# Fitting a minibinder to leucine-rich repeat-containing protein 72

The surface this binder covers is a row of strands bordered by loops, mixing aromatic, aliphatic and charged side chains. It belongs to leucine-rich repeat-containing protein 72 from teleost fish.

Target sequence, possibly a single domain: MDHHTSGQHSQPSFQWLSFAHQGLTEIPNEAILTQTDTLEVLDLSYNLPYWNPALLGQLEKLSTLILDCNNYTSHIKFPYMPSVTTVCINKNKINNLPVFVEEIRRKFPNIKILSMMNNEAAPSYFNGGSLTQYKDYRQYVISQIPGLEILDDTEVLEKERAQARKTYRLQHSSHSSRKRRGDTSKKDTHTHT

The starting binder, a helical protein of 71 residues: MSLEELLRAFQEHLSRNEIEDAVRAAREFEERLRAKAEEILERGEGVSEDDEDLYFLYRRFKAYKAALERR

Co-folded model of the target and the binder:
């Protein structure tokens, strides 16, 4: 048994809320909002609730948001959540890496840990992706989220960050940014590869 | 206790917000699966659906533990 979590002087309790495996049809906003100033971990894994996140932005102490094993897509939207440093969204339906990573970067400005394994946008051994595809995916995410410390349970090394900047600076110079390339103006689907 | 029973116990404790019991189940789970989880991650080839579920349970445990340690 391990009760090391609450030091004598720190705070009375570590505040967790898990609704995992409860068959939720919507985010239980009332239950969550009774703890807006104390909640540190929110776990909605294995539920597939309708995503209605408007009030999650009021969770001032939330550090960890776990959305594993739902069916959320790349178009998931978050409120601005600057307290969150850890986001887990493994085994979902994310298939557009740039769209998703931009949302993560903008809404979680202090993110340090991202885990999104077993999504189409994150090729790896979980979904039959090659090592080369995994490395490309990894460099892209690292290049877009400057404060990221851990991606998919693997520490982001300074050498990796330096390489990612070189790779994506050459492809995405502020000038001839090749998004238009696939090529052309205005394409709106730009899946990760 | 079987790995499936540990998985169910961990998930049930989390769903009831019983953190101390969840941590206890997760420690036993981690002890039994550490080598397996490391093998799955290191191997880099396809995984079975059962192994995948065990790995993501292990990762959820790690996320909770990390949140505790950052306090």
């Amino acid at each position: 048994m391990d009760h090391h979590t609450s030091g004598q002087h720190s705070q009375p309790s570590f505040q967790w809320l898990s609704f995992a495996h409860q068959g939720l049809t919507e985010i239980p906003n009332e239950a969550i909002l009774t703890q807006t100033d104390t909640l540190e971990v929110l776990d909605l894994s294995y539920n597939l609730p309708y995503w209605n996140p408007a009030l999650l932005g009021q969770l001032e102490k939330l550090s960890t948001l776990i959305l594993d094993c739902n069916n959320y897509t790349s178009h998931i939207k978050f409120p601005y959540m600057p307290s969150v440093t850890t986001v887990c969204i493994n085994k979902n339906k994310i298939n557009n890496l740039p769209v998703f990573v931009e949302e993560i970067r903008r809404k979680f400005p202090n993110i340090k840990i991202l885990s999104m394994m077993n999504n189409e946008a994150a090729p790896s051994y979980f979904n039959g992706g090659s090592l080369t595809q995994y490395k490309d995916y990894r460099q892209y995410v690292i290049s877009q989220i400057p404060g990221l410390e851990i991606l998919d349970d693997t520490e982001v090394l300074e050498k990796e960050r330096a390489q990612a900047r070189k790779t994506y600076r050459l492809q995405h110079s502020s000038h001839s940014s090749r998004k238009r390339r696939g090529d052309t103006s205005k394409k709106d689907t730009h899946t990760h590869t | 206790m079987s790995l499936e029973e540990l998985l169910r116990a961990f998930q049930e404790h989390l769903s009831r917000n019983e953190i101390e019991d969840a941590v206890r189940a997760a420690r036993e789970f981690e002890e039994r699966l550490r080598a397996k989880a490391e093998e799955i991650l290191e191997r880099g080839e396809g995984v079975s659906e059962d192994d995948e579920d065990l790995y993501f349970l292990y990762r959820r445990f790690k996320a909770y533990k990390a949140a505790l340690e950052r306090r």

All structures and affinity changes here are computed predictions, with no measurements behind them. Each design makes replacements in the incumbent, the best binder so far, and is compared with it.

## Design 1

What do Phe56Arg and Ala63Val do together?

Result: Predicted affinity decreases sharply, and the starting binder stays. Phe56 lay against target Asn90, Lys91, Met117, Asn118 and Phe126, and Ala63 against target Ile66. No reliable pose emerges. Arginine may repel the lysine, or valine may crowd the isoleucine.

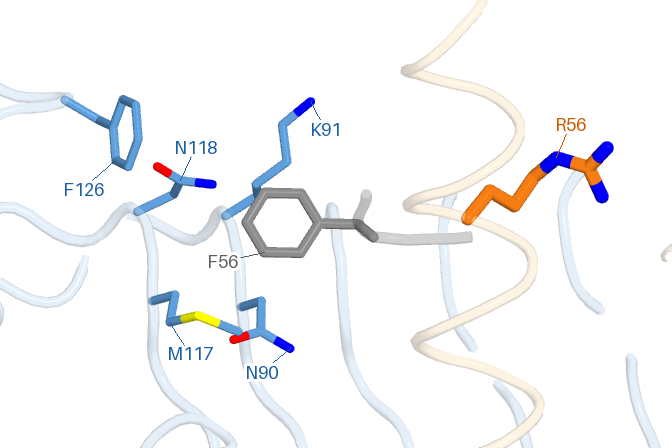
Phe56Arg near target Lys91, Met117 and Phe126, with the old side chain gray, the new one orange and target residues blue. These views use one predicted model apiece and draw its polar contacts as dashes; the description keeps to bonds found in a majority of the models.

## Design 2

How does the binder fare with Leu14Gly, Arg24Pro and Arg71Met?

Result: Predicted affinity is about unchanged, so the incumbent stands. The binder shifts, and position 71 trades its contacts, including a salt bridge to target Glu40, for packing against target Gln15. A new bridge from binder Arg34 to target Asp153 may compensate.

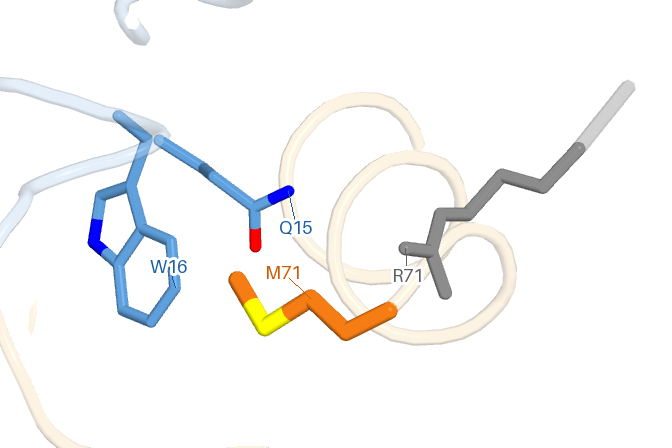
Arg71Met near target Gln15 and Trp16, with the old binder overlaid on the new pose.

## Design 3

What follows from Gln11Thr, Tyr64Met and Arg71Gly?

Result: Predicted affinity decreases, and all three are dropped. Methionine cannot reproduce Tyr64's hydrogen bond to target Asp43, nor glycine Arg71's bridge to target Glu40. Either loss could matter, though the new pose is uncertain.

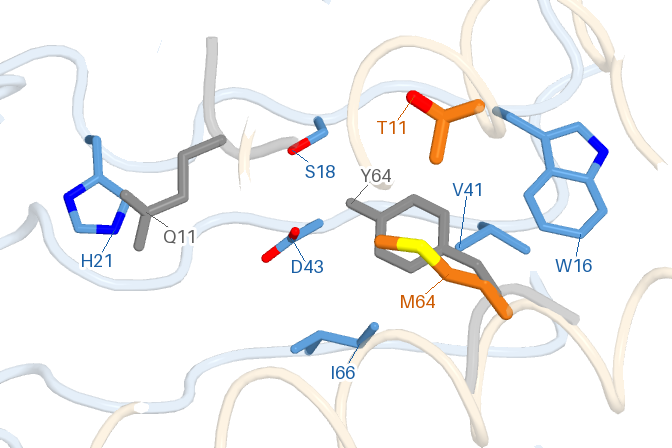
Tyr64Met and Gln11Thr near target Trp16, Ser18 and Asp43.

## Design 4

What is the effect of Ile40Met, Phe56Leu and Arg60Met?

Result: A large decrease in predicted affinity rules out this set. The binder cannot be placed confidently. Removing Arg60's salt bridge to target Asp43 is a plausible cause, but the three replacements cannot be separated here.

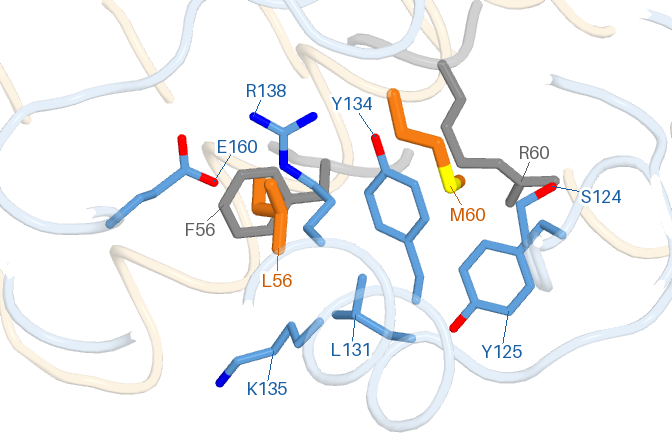
Phe56Leu and Arg60Met with target Tyr125, Leu131 and Tyr134, the old binder overlaid on the new pose.

## Design 5

What does Arg60Val do alone?

Result: Predicted affinity decreases, so arginine stays. It made a salt bridge with target Asp43 and a hydrogen bond with target Ser45. Valine can supply neither and yields no dependable pose, suggesting that this polar patch needs a charged partner.

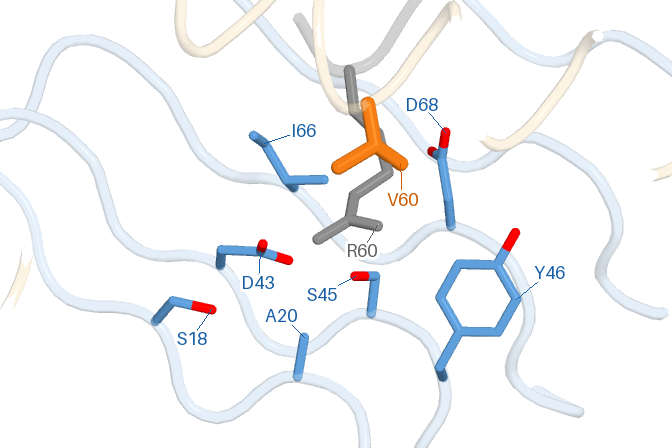
Arg60Val near target Asp43, Ser45 and Tyr46.

## Design 6

How do Phe56Leu and Arg59Leu perform as a pair?

Result: Predicted affinity increases, making this the incumbent. Leu56 retains packing against target Asn90 and Lys91. Leu59 gives up polar bonds to target Ser115 and Asp153 but still lies against target Met117 and Asp153. A nonpolar neighbor may suit the methionine, although either replacement could be responsible.

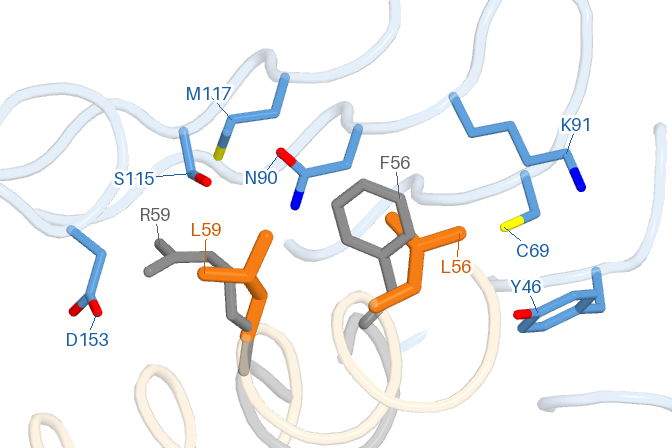
Phe56Leu and Arg59Leu near target Asn90, Lys91, Met117 and Asp153.

## Design 7

What happens with Leu59Phe and Tyr64Arg?

Result: Predicted affinity decreases steeply, and neither is kept. Tyr64's ring sat among target Trp16, Val41 and Ile66, probably a poor setting for a charge. Phenylalanine might also be too bulky at 59, but there is no trustworthy pose to check.

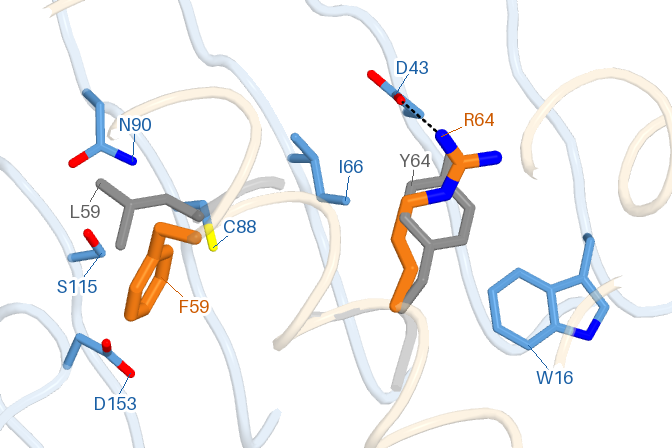
Tyr64Arg and Leu59Phe near target Trp16, Asp43, Ile66 and Asp153.

## Design 8

Where do Leu14Val, Glu45Gly and Val47Pro lead?

Result: Predicted affinity increases, and all three carry forward. Val14 keeps contact with target Trp16, Gly45 grazes target Tyr125, and Pro47 rests on target Tyr125 and Phe126, as valine did. Binder Glu4 and Phe10 gain contacts with target His21 and Trp16, respectively. A better-shaped loop or a better-seated first helix could explain the gain.

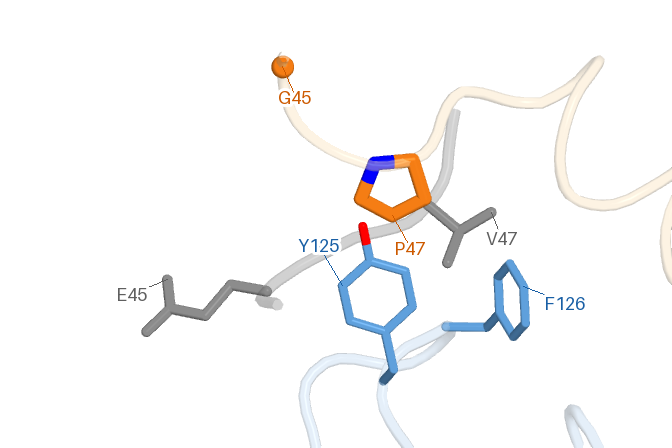
Val47Pro and Glu45Gly beside target Tyr125 and Phe126.

## Design 9

What comes of Ala63Ser and Ala67Leu?

Result: Predicted affinity decreases greatly, so both alanines remain. Ala63 touched target Ile66, and Ala67 target Trp16. The new complex is uncertain, but serine's polarity or leucine's bulk may disrupt this close hydrophobic fit.

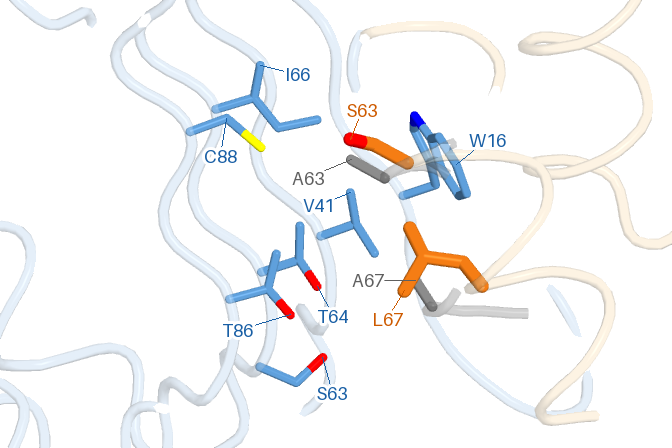
Ala67Leu and Ala63Ser near target Trp16, Val41 and Ile66.

## Design 10

How does the prediction respond to Asn17His and Tyr64Thr?

Result: The pair is discarded after a large decrease in predicted affinity. No convincing pose appears. Binder Asn17 had no steady contact, so suspicion falls on position 64, where threonine has a hydroxyl but lacks tyrosine's ring and reach.

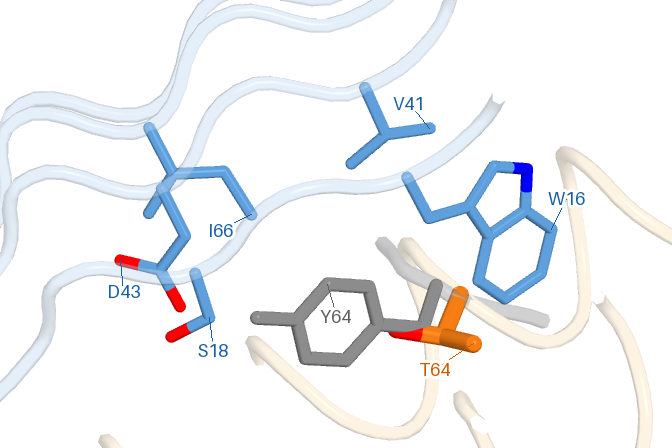
Tyr64Thr near target Trp16, Asp43 and Ile66.

## Design 11

What do Ser15Val and Glu52Val change?

Result: Predicted affinity increases, giving a new incumbent. Position 15 exchanges a hydrogen bond to target Trp16's backbone for packing against that residue. Val52 keeps target Phe126 but loses polar bonds to target Lys91 and Asn118. Covering aromatic surface may be worth more here than bonds that compete with water.

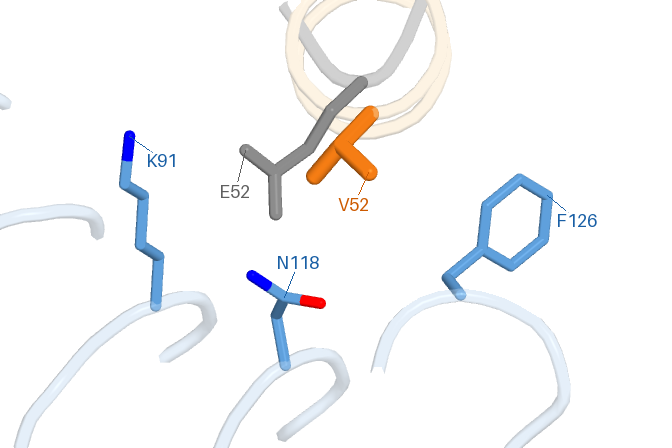
Glu52Val near target Lys91, Asn118 and Phe126.

## Design 12

What is the outcome of Arg8Ser, Leu56Arg and Tyr58Arg?

Result: Predicted affinity decreases sharply, and the incumbent holds. Arg8 hydrogen-bonded to target Ala20's backbone, Leu56 touched target Asn90 and Lys91, and Tyr58 touched target Asp153. With the pose unresolved, repulsion from the lysine is again only a possibility.

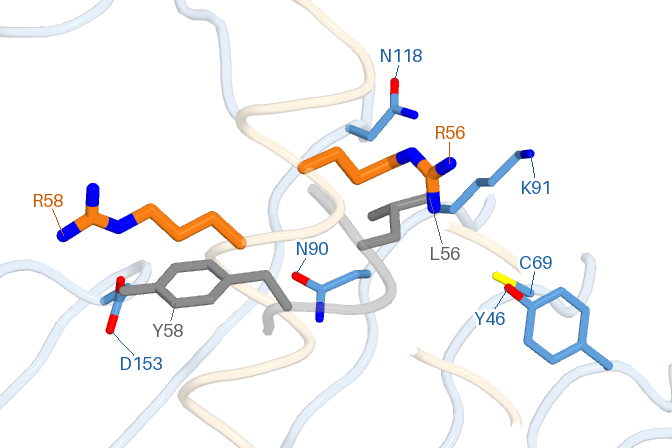
Leu56Arg and Tyr58Arg near target Asn90, Lys91 and Asp153.

## Design 13

How do Gln11Ile, Leu59Arg and Arg70Glu fare?

Result: Predicted affinity decreases, and none is retained. Arg59 forms a salt bridge with target Asp153, and Glu70 a hydrogen bond with target Thr85. However, position 59 loses target Met117 and position 11 loses target Ser18. The added polar bonds apparently do not cover the costs.

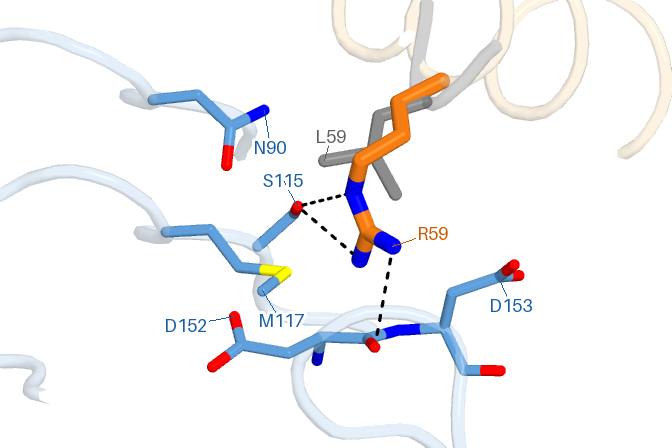
Leu59Arg near target Met117, Asp152 and Asp153.

## Design 14

What about Pro47Tyr with Lys62Arg?

Result: A decrease in predicted affinity leaves the incumbent in place. Tyr47 still meets target Tyr125 and Phe126, while position 62 swaps a hydrogen bond to target Asp153's backbone for a salt bridge. These contacts do not clearly explain the decline, though binder Glu4 and Tyr55 each lose an interaction.

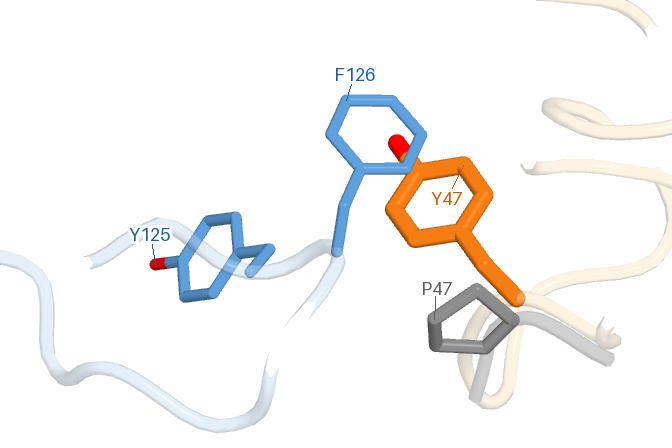
Pro47Tyr beside target Tyr125 and Phe126.

## Design 15

What does Tyr64Val do by itself?

Result: Predicted affinity decreases heavily, so tyrosine stays. Valine touches target Phe14 and Trp16 but loses target Ile66 and the hydrogen bond to target Asp43. Tyrosine seems to serve both the hydrophobic and acidic parts of this patch, consistent with the declines in designs carrying methionine, arginine or threonine here.

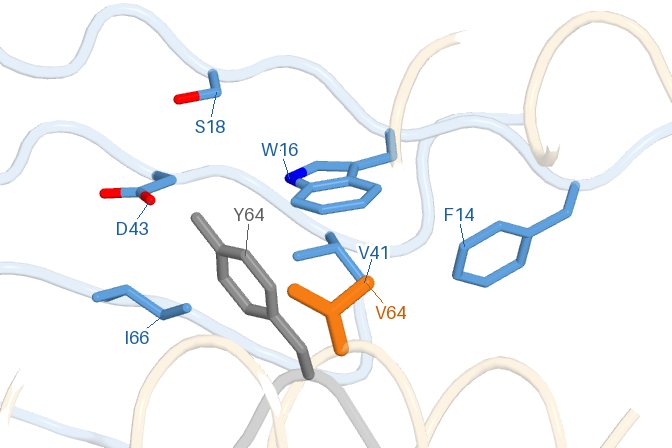
Tyr64Val near target Phe14, Trp16, Asp43 and Ile66.

## Design 16

What happens when Leu59Arg is the only replacement?

Result: Predicted affinity decreases sharply, and leucine is kept. Arginine preserves packing against target Met117 and Asp153 and adds a salt bridge to the latter, but binder Tyr55 loses its hold on that aspartate. Competition with Tyr55, or the cost of partly burying a charge, may outweigh the bridge.

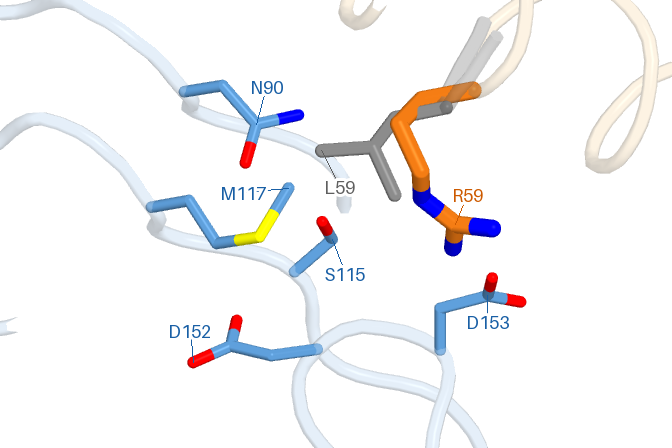
Leu59Arg near target Ser115, Met117 and Asp153.

## Design 17

How does Leu68Val affect the binder?

Result: Predicted affinity increases, and valine is adopted. Position 68 moves its packing from target Phe14 to target Trp16. The shorter side chain may fit better beside the tryptophan, which binder Val14, Val15 and Tyr64 already touch.

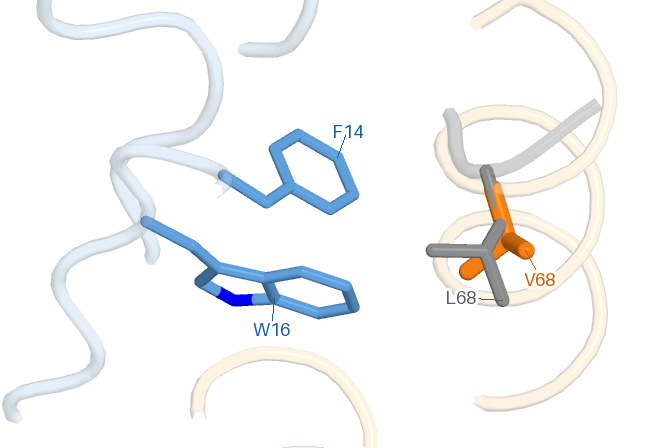
Leu68Val beside target Phe14 and Trp16.

## What this target wants from a binder

Design 17 is the overall best, with predicted affinity far above the start. It carries Leu14Val, Ser15Val, Glu45Gly, Val47Pro, Glu52Val, Phe56Leu, Arg59Leu and Leu68Val.

Its sequence: MSLEELLRAFQEHVVRNEIEDAVRAAREFEERLRAKAEEILERGGGPSEDDVDLYLLYLRFKAYKAAVERR

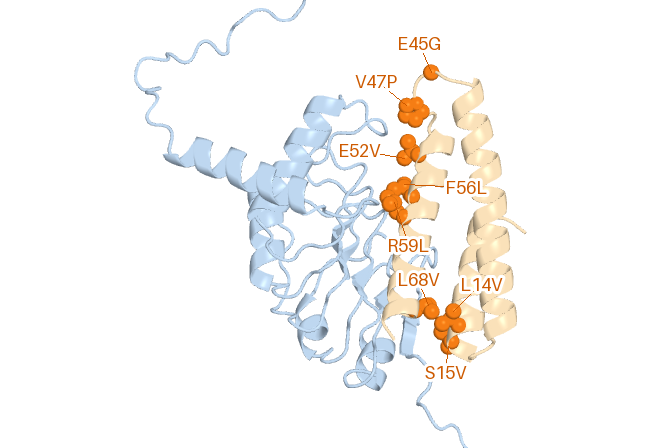
The final complex, target pale blue and binder pale orange, with side chains that differ from the start as orange spheres.

The predictions favor Tyr64 and Arg60 as partners for target Asp43, Leu59 against target Met117, and Val68 against target Trp16. Each preference is supported by a single-replacement design.

With less certainty, because they arrived in groups, they favor valines at binder positions 14 and 15 around target Trp16, Leu56 beside target Lys91, and Gly45, Pro47 and Val52 along the target's Tyr125–Phe126 loop.

They argue against removing Tyr64 or Arg60 and against arginine at 59. More tentatively, they disfavor arginine at 56 and larger side chains at 63 and 67. Overall, they favor compact nonpolar packing around a few well-placed polar bonds, and an extra salt bridge need not raise predicted affinity.